Interviewer: The target is an SH3b domain-containing protein from an unclassified Streptomyces: MALTALTLMPLGGLAASAQAATPSQPAASVQPAAQPSWCGWKPGNNSHDPGQISYSYVNVRTGQGTQCNIVGGASSGQLVTVRCYTYNGAGEMWYYVDAGVTGWVIANSVYAAWTPVQC

The starting minibinder is: QKFNKSNKGEKISSKNKEKAIFMRPEKGDYVFNIYVKKKDGKKTTRGEMEIVLDKKTLEAKKVEVSGKAAKYLKDSTSMINKVKSLIKKYKKQ

Folding the sequences together gives this model.
């Protein structure tokens, strides 16, 4: 049976899950929102203190808020350098850190060795 | 990597010295990183110690010391005993 349902089996069951799950059009049609203009701040007043990530995972961002783009991540136990702290407009404390990449993490995600300087 | 438990750094402060101890379990080892800074007026000097203990035997596999302020840490034997006691505390949590 050369016309075997071969062609039927690949279409019916197998390909459907992969192609139905990820139409490229939804991913391609989504543009990243422009981040606020205050994202990308790279403060110069740094104390460079030791720290260790306390969360299982934390995003490292371009700025001191979840509105800012993600540039990397850090995992629990990872040693980081805490450069400085600031409070964002919502009153949340954020740290400017070296964590493989340089960027911003929510301060609660870090065991800081001592209080860093204010950015 | 999911890190189920991390011992919080132990901060030990005196007038002009601040110390912190971080711990992470790794495959086969406990790794401790100890930091100290000392302020003398406007000057700040720093020191570090890394202690690696075998998880099974608690024997020190590695002790590395660097930085001028490391002289303000206890000697290596005393610090190894300190971090062993922290493991016992960590395991009870």
């Amino acid at each position: 049976m050369a016309l075997t349902a071969l062609t039927l089996m690949p279409l019916g069951g197998l390909a459907a899950s992969a192609q139905a799950a990820t139409p490229s059009q939804p991913a391609a049609s989504v543009q990243p929102a422009a981040q606020p203009s205050w994202c990308g701040w790279k403060p110069g007043n740094n104390s460079h203190d030791p720290g260790q990530i306390s969360y299982s995972y934390v995003n490292v961002r371009t700025g001191q808020g979840t509105q800012c783009n993600i540039v990397g991540g850090a995992s629990s136990g990872q040693l980081v350098t805490v450069r400085c702290y600031t409070y964002n407009g919502a009153g949340e404390m954020w740290y400017y850190v070296d964590a493989g990449v340089t960027g911003w993490v929510i301060a609660n995600s870090v065991y800081a060795a001592w209080t860093p300087v204010q950015c | 990597q999911k890190f189920n438990k991390s011992n919080k750094g132990e901060k030990i402060s005196s007038k002009n010295k601040e110390k912190a101890i971080f711990m992470r379990p790794e495959k086969g080892d406990y790794v401790f990183n100890i930091y100290v800074k000392k302020k003398d007026g406007k000057k700040t000097t720093r020191g570090e110690m890394e202690i690696v203990l075998d998880k099974k035997t608690l024997e020190a596999k590695k002790v590395e010391v660097s930085g001028k302020a490391a002289k303000y840490l206890k000697d290596s034997t005393s610090m190894i005993n300190k971090v062993k006691s922290l493991i016992k505390k960590y395991k009870k949590q």

Where do they meet?

Designer: Mainly along the target's strand residues D49 to I53, G77, L79, Y111 and A112, and loop residues S47, H48, S76, A113 and W114. The binder faces them with its strands. Nothing here is measured: structures and binding effects alike are computed. Each design alters the template, meaning the best so far.

Interviewer: The binder's Y35, on strand 3, rests against the target's P50 and W114. Should Y35I raise or lower predicted binding?

Designer: Lower it, by a lot. Isoleucine keeps P50 but loses W114, and the binder shifts, giving up its R46 hydrogen bond to the target's S47. The shorter side chain probably cannot span both rings.

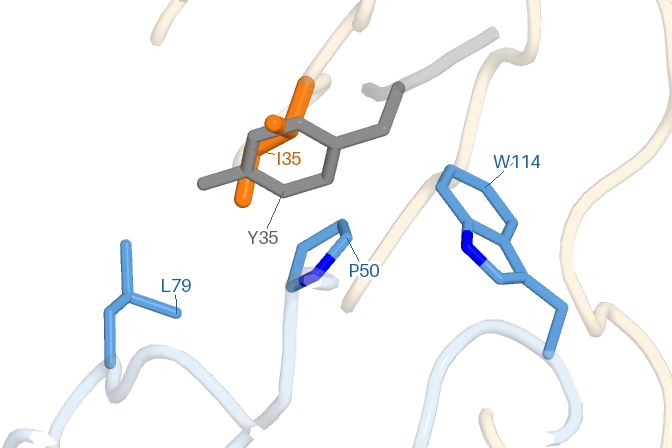
Y35I beside target P50, L79 and W114, with the old side chain gray, the new orange and target residues blue. Dashes in these pictures mark polar contacts in a single prediction; the description keeps to bonds found in a majority of the models.

Interviewer: The binder's A20, on strand 2, touches the target's A113 and W114. Does predicted binding go down with A20D?

Designer: Yes, steeply, and no reliable pose emerges. Aspartate likely pushes a charge into a snug, nonpolar spot.

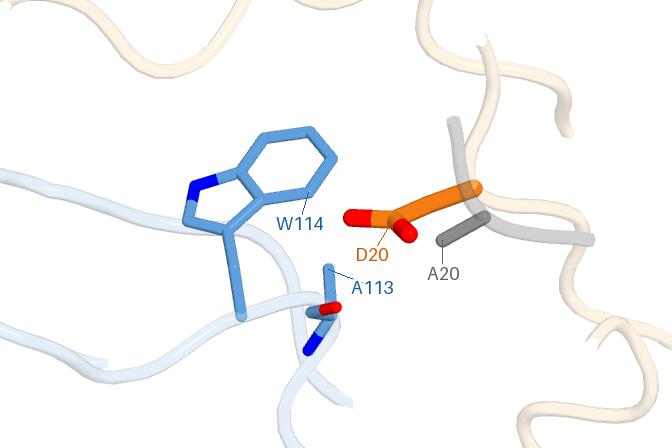
A20D laid onto the earlier pose, near target A113 and W114.

Interviewer: The binder's K37, on strand 3, lies against the target's W114. Which way does modelled binding move with K37E?

Designer: Far downward, with no convincing placement. Lysine's long, positively tipped chain suits an aromatic face, whereas glutamate presumably does not, especially with the target's D49 nearby.

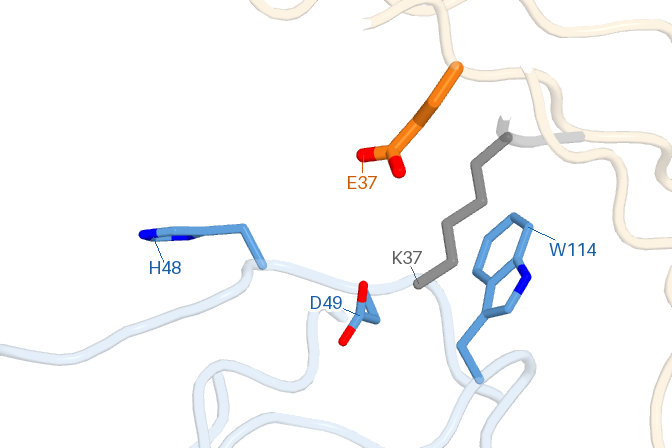
K37E with target H48, D49 and W114.

Interviewer: The binder's K8, on strand 1, grazes the target's Y111. Is K8L predicted to be better, worse or the same?

Designer: Better, and it joins the template. Leucine makes no lasting target contact. Elsewhere, the binder's R24 gains the target's L79, while its A20 loses W114. These contacts do not clearly explain the gain.

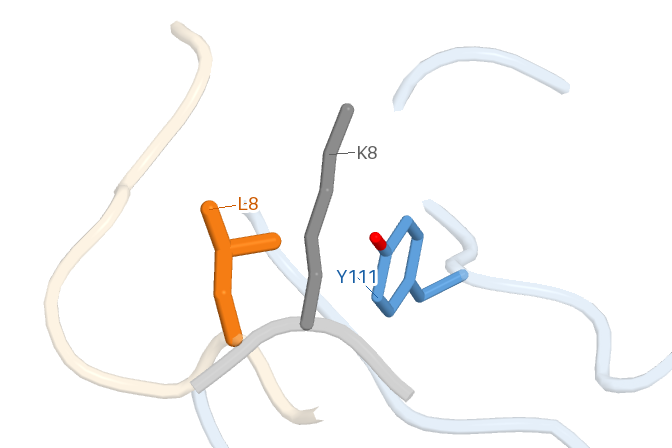
K8L near target Y111.

Interviewer: The binder's R24, on strand 2, now touches the target's L79. Evaluate R24Y: a better, worse or equivalent predicted binder?

Designer: Worse. Tyrosine still meets L79, but the binder's K11 and R46 lose hydrogen bonds to the target backbone at A112 and H48, respectively. The stiff ring may disturb how the binder sits.

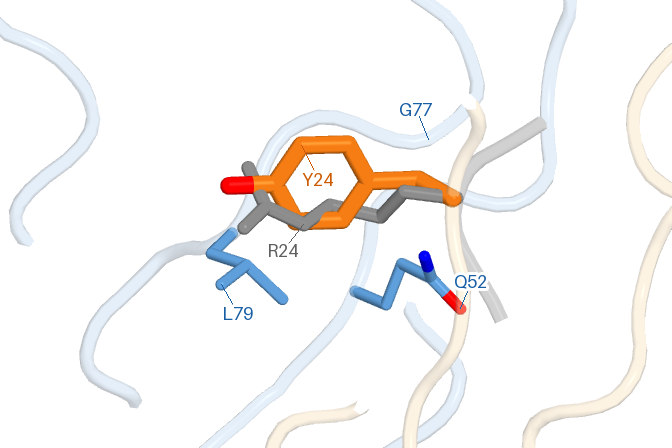
R24Y with target Q52, G77 and L79.

Interviewer: The binder's E18, on strand 2, leans on the target's W114. Does E18S weaken or strengthen the modelled association?

Designer: Neither, to speak of, so the template keeps E18. Serine also touches W114, suggesting that glutamate's charge and length matter little here.

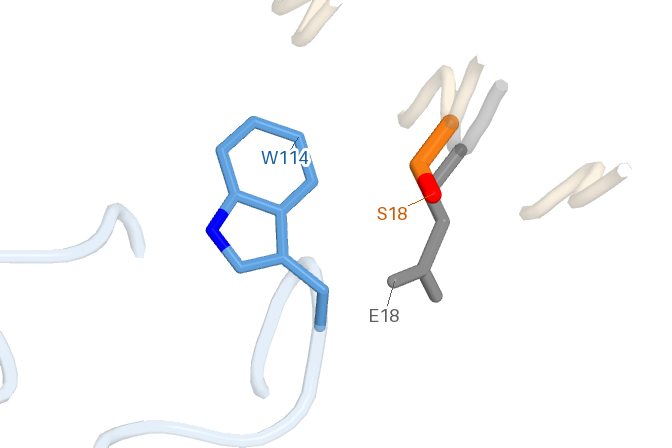
E18S beside target W114.

Interviewer: The binder's G9, on strand 1, has no consistent target contact. Would you expect G9A to raise or lower binding?

Designer: Raise it, most likely, and it is carried forward alongside K8L. Alanine shows no firm contact in this design either. It may steady the strand by limiting backbone flexibility.

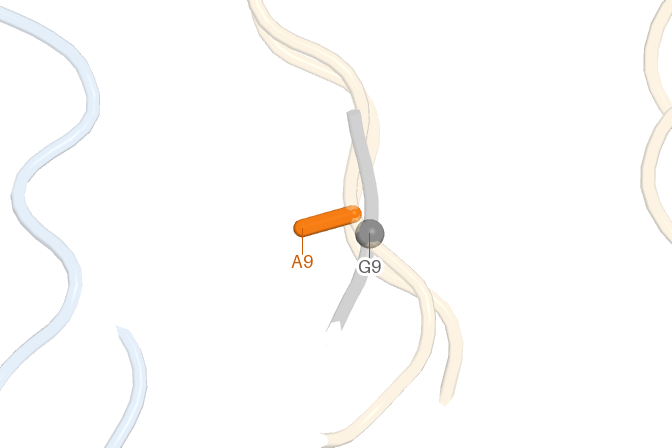
G9A, with no target residue near enough to draw.

Interviewer: The binder's F22, on strand 2, nestles among the target's P50, G51, Q52, L79, Y111 and A113. Does predicted binding fall with F22I?

Designer: Yes, sharply, and the docking becomes uncertain. Isoleucine is hydrophobic too, but its compact, branched shape probably cannot cover what the flat ring does.

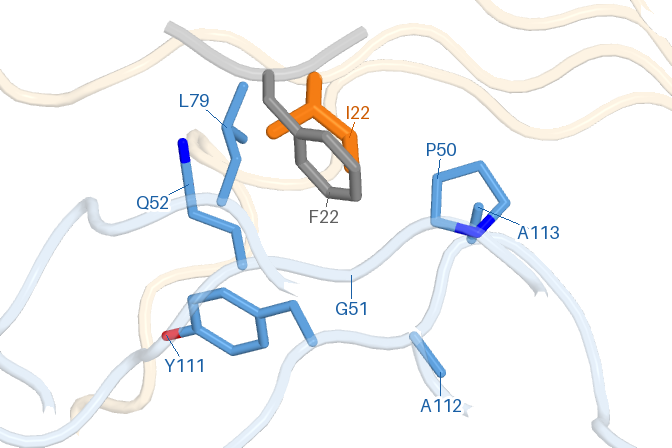
F22I among target P50, G51, Q52, L79, Y111, A112 and A113.

Interviewer: With that same ring in the template, where does F22E send computed binding?

Designer: A long way down, again without a dependable pose. Glutamate removes the ring and would likely bury a charge in a mostly nonpolar patch.

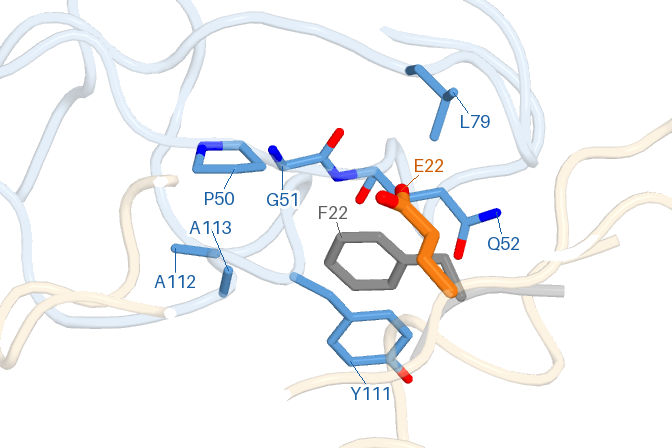
F22E laid onto the earlier pose, among target P50 to Q52, L79 and Y111 to A113.

Interviewer: Back to the binder's Y35, against the target's P50 and W114. Is Y35R better, worse or the same in the prediction?

Designer: Much worse, with no trustworthy arrangement of the pair. Arginine has reach, but a flexible, charged chain seems a poor substitute for tyrosine's ring.

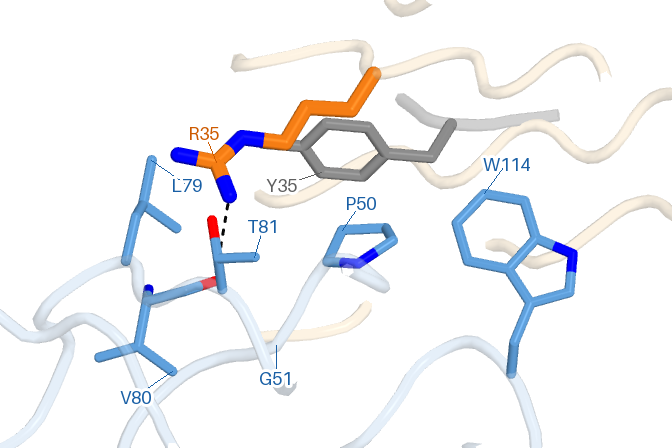
Y35R with target P50, G51, L79, V80, T81 and W114.

Interviewer: Consider F22L, at the binder's ring spanning the target's P50, Y111 and their neighbours. A better, worse or equivalent predicted binder?

Designer: A far worse one, and its placement is unresolved. With leucine and isoleucine both falling short, hydrophobicity alone appears insufficient. Phenylalanine's size and flatness probably matter.

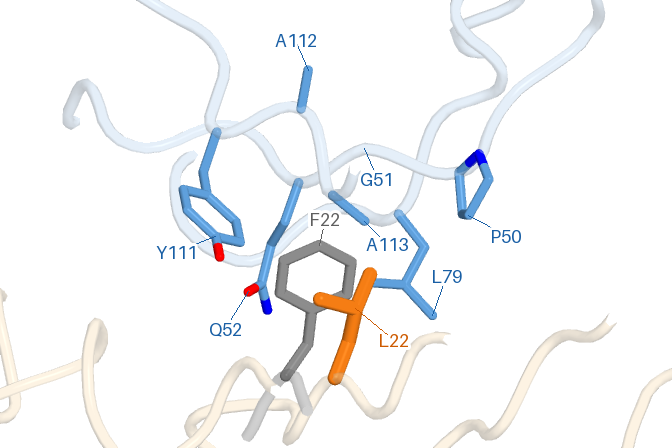
F22L among target P50 to Q52, L79 and Y111 to A113.

Interviewer: The binder's K82, on helix 2, makes no regular contact with the target. Does K82H weaken or strengthen the predicted association?

Designer: It strengthens it, so the template now carries K8L+G9A+K82H. Histidine has no steady target contact either. The effect may act through the binder's own fold, but the contacts offer no explanation.

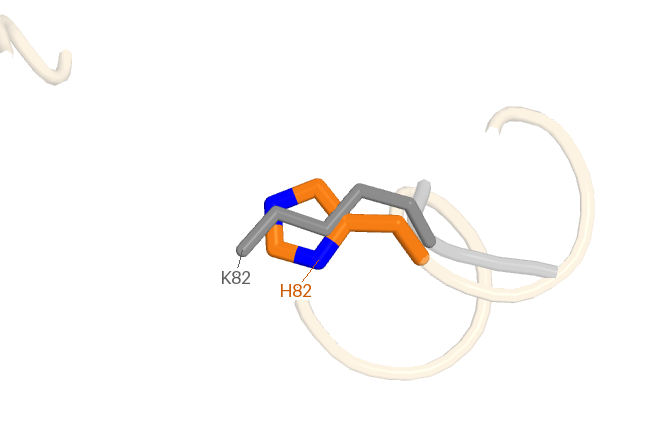
K82H, with no target residue within drawing range.

Interviewer: The binder's R46, on strand 4, hydrogen-bonds to the target backbone at S47 and H48 and forms a salt bridge with D49. Should R46K raise or lower modelled binding?

Designer: Lower it. Lysine keeps only the H48 bond. Elsewhere the binder's A20 regains the target's W114, and its R24 loses G77. The charge is preserved, so arginine's broad, multi-donor tip is probably what serves three partners at once.

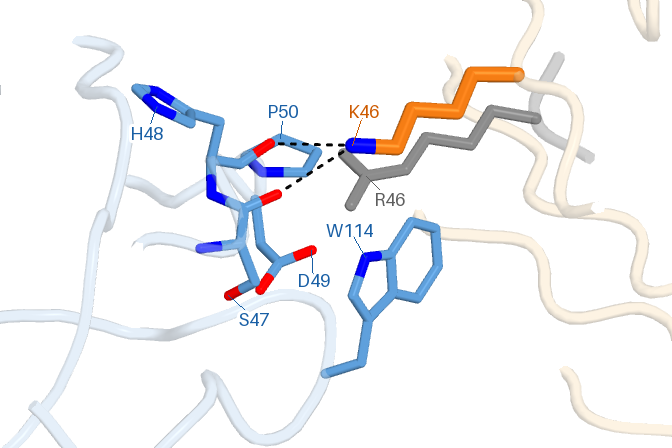
R46K with target S47, H48, D49, P50 and W114.

Interviewer: What about Y35W, where the binder's tyrosine meets the target's P50 and W114? Does predicted binding drop?

Designer: Yes, heavily. Tryptophan keeps P50 but misses W114, and the pose moves. The binder's N7, A9 and K11 lose the contacts they have in the current template with the target's S76, Y111 and A112, respectively. Aromaticity is apparently not enough, and tyrosine's particular dimensions seem to fit.

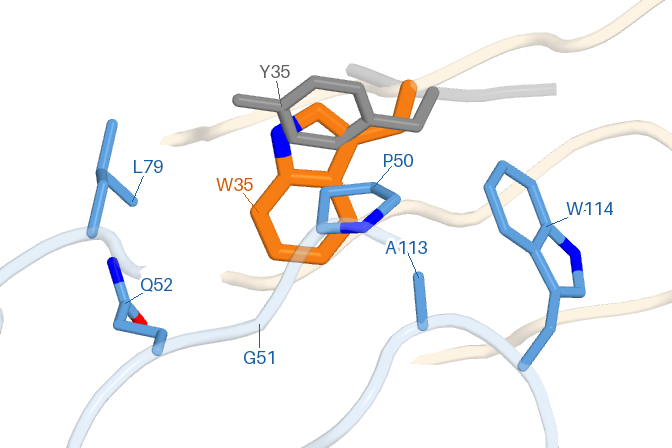
Y35W with target P50, G51, Q52, L79, A113 and W114.

Interviewer: Take the binder's R46 again, linked to the target's S47, H48 and D49. Which direction does computed binding take with R46H?

Designer: Steeply downward. Histidine loses all three links and only brushes the target's W114. A new hydrogen bond from the binder's N7 to the target's I53 backbone does not compensate. Shorter and mostly neutral, histidine likely lacks even the reach and charge that lysine retains.

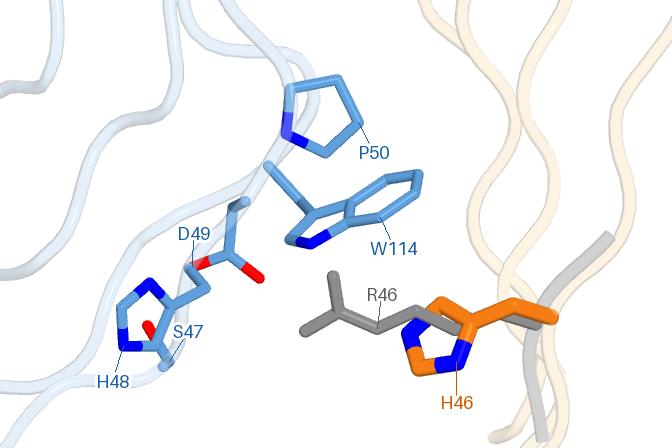
R46H with target S47, H48, D49, P50 and W114.

Interviewer: And K37A, at the binder's lysine lying on the target's W114? Is the prediction better, worse or the same?

Designer: Far worse, although alanine still touches W114. The binder's A9 loses the target's Y111, its R24 trades G77 for L79, and its P25 picks up G77. Taken with glutamate, this suggests that lysine's length and positive charge matter more than mere contact.

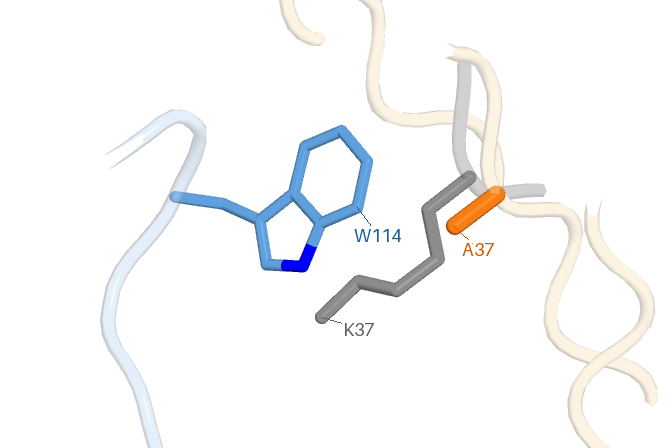
K37A beside target W114.

Interviewer: Which design comes out best overall?

Designer: K8L+G9A+K82H, predicted to bind far better than the start, with a confidently modelled interface. Its sequence is: QKFNKSNLAEKISSKNKEKAIFMRPEKGDYVFNIYVKKKDGKKTTRGEMEIVLDKKTLEAKKVEVSGKAAKYLKDSTSMINHVKSLIKKYKKQ

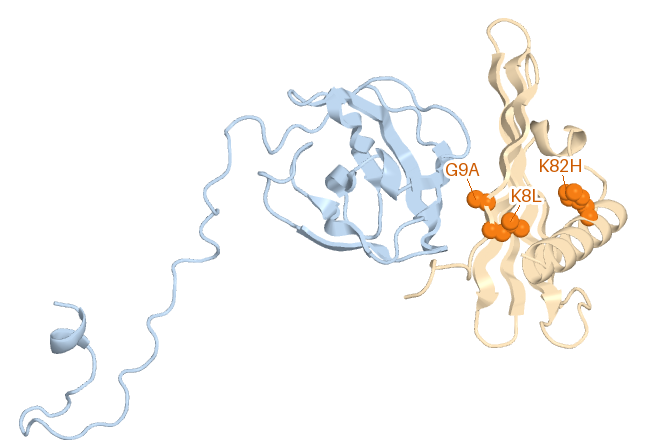
The final complex, target pale blue and binder pale orange, with side chains that differ from the start as orange spheres.

Interviewer: So what does this target want from a binder?

Designer: The predictions favor keeping the binder's central contacts: phenylalanine at 22 over the target's P50 to Q52, L79, Y111 and A113; tyrosine at 35 across P50 and W114; lysine at 37 along W114; and arginine at 46 for S47, H48 and D49. Small, nonpolar A20 suits the target's A113, and arginine is preferred to tyrosine at binder position 24. Hydrogen bonds from the binder's N7, K11 and M23 to the target's S76, A112 and Q52, respectively, complete the interface.

The predicted gains come from outside that centre: leucine at 8, alanine at 9, which touches the target's Y111 in the final model, and histidine at 82. Position 18 tolerates serine. The predictions argue against acidic residues at binder positions 20, 22 and 37, against shortening K37, and against even similar-looking substitutes for F22, Y35 or R46.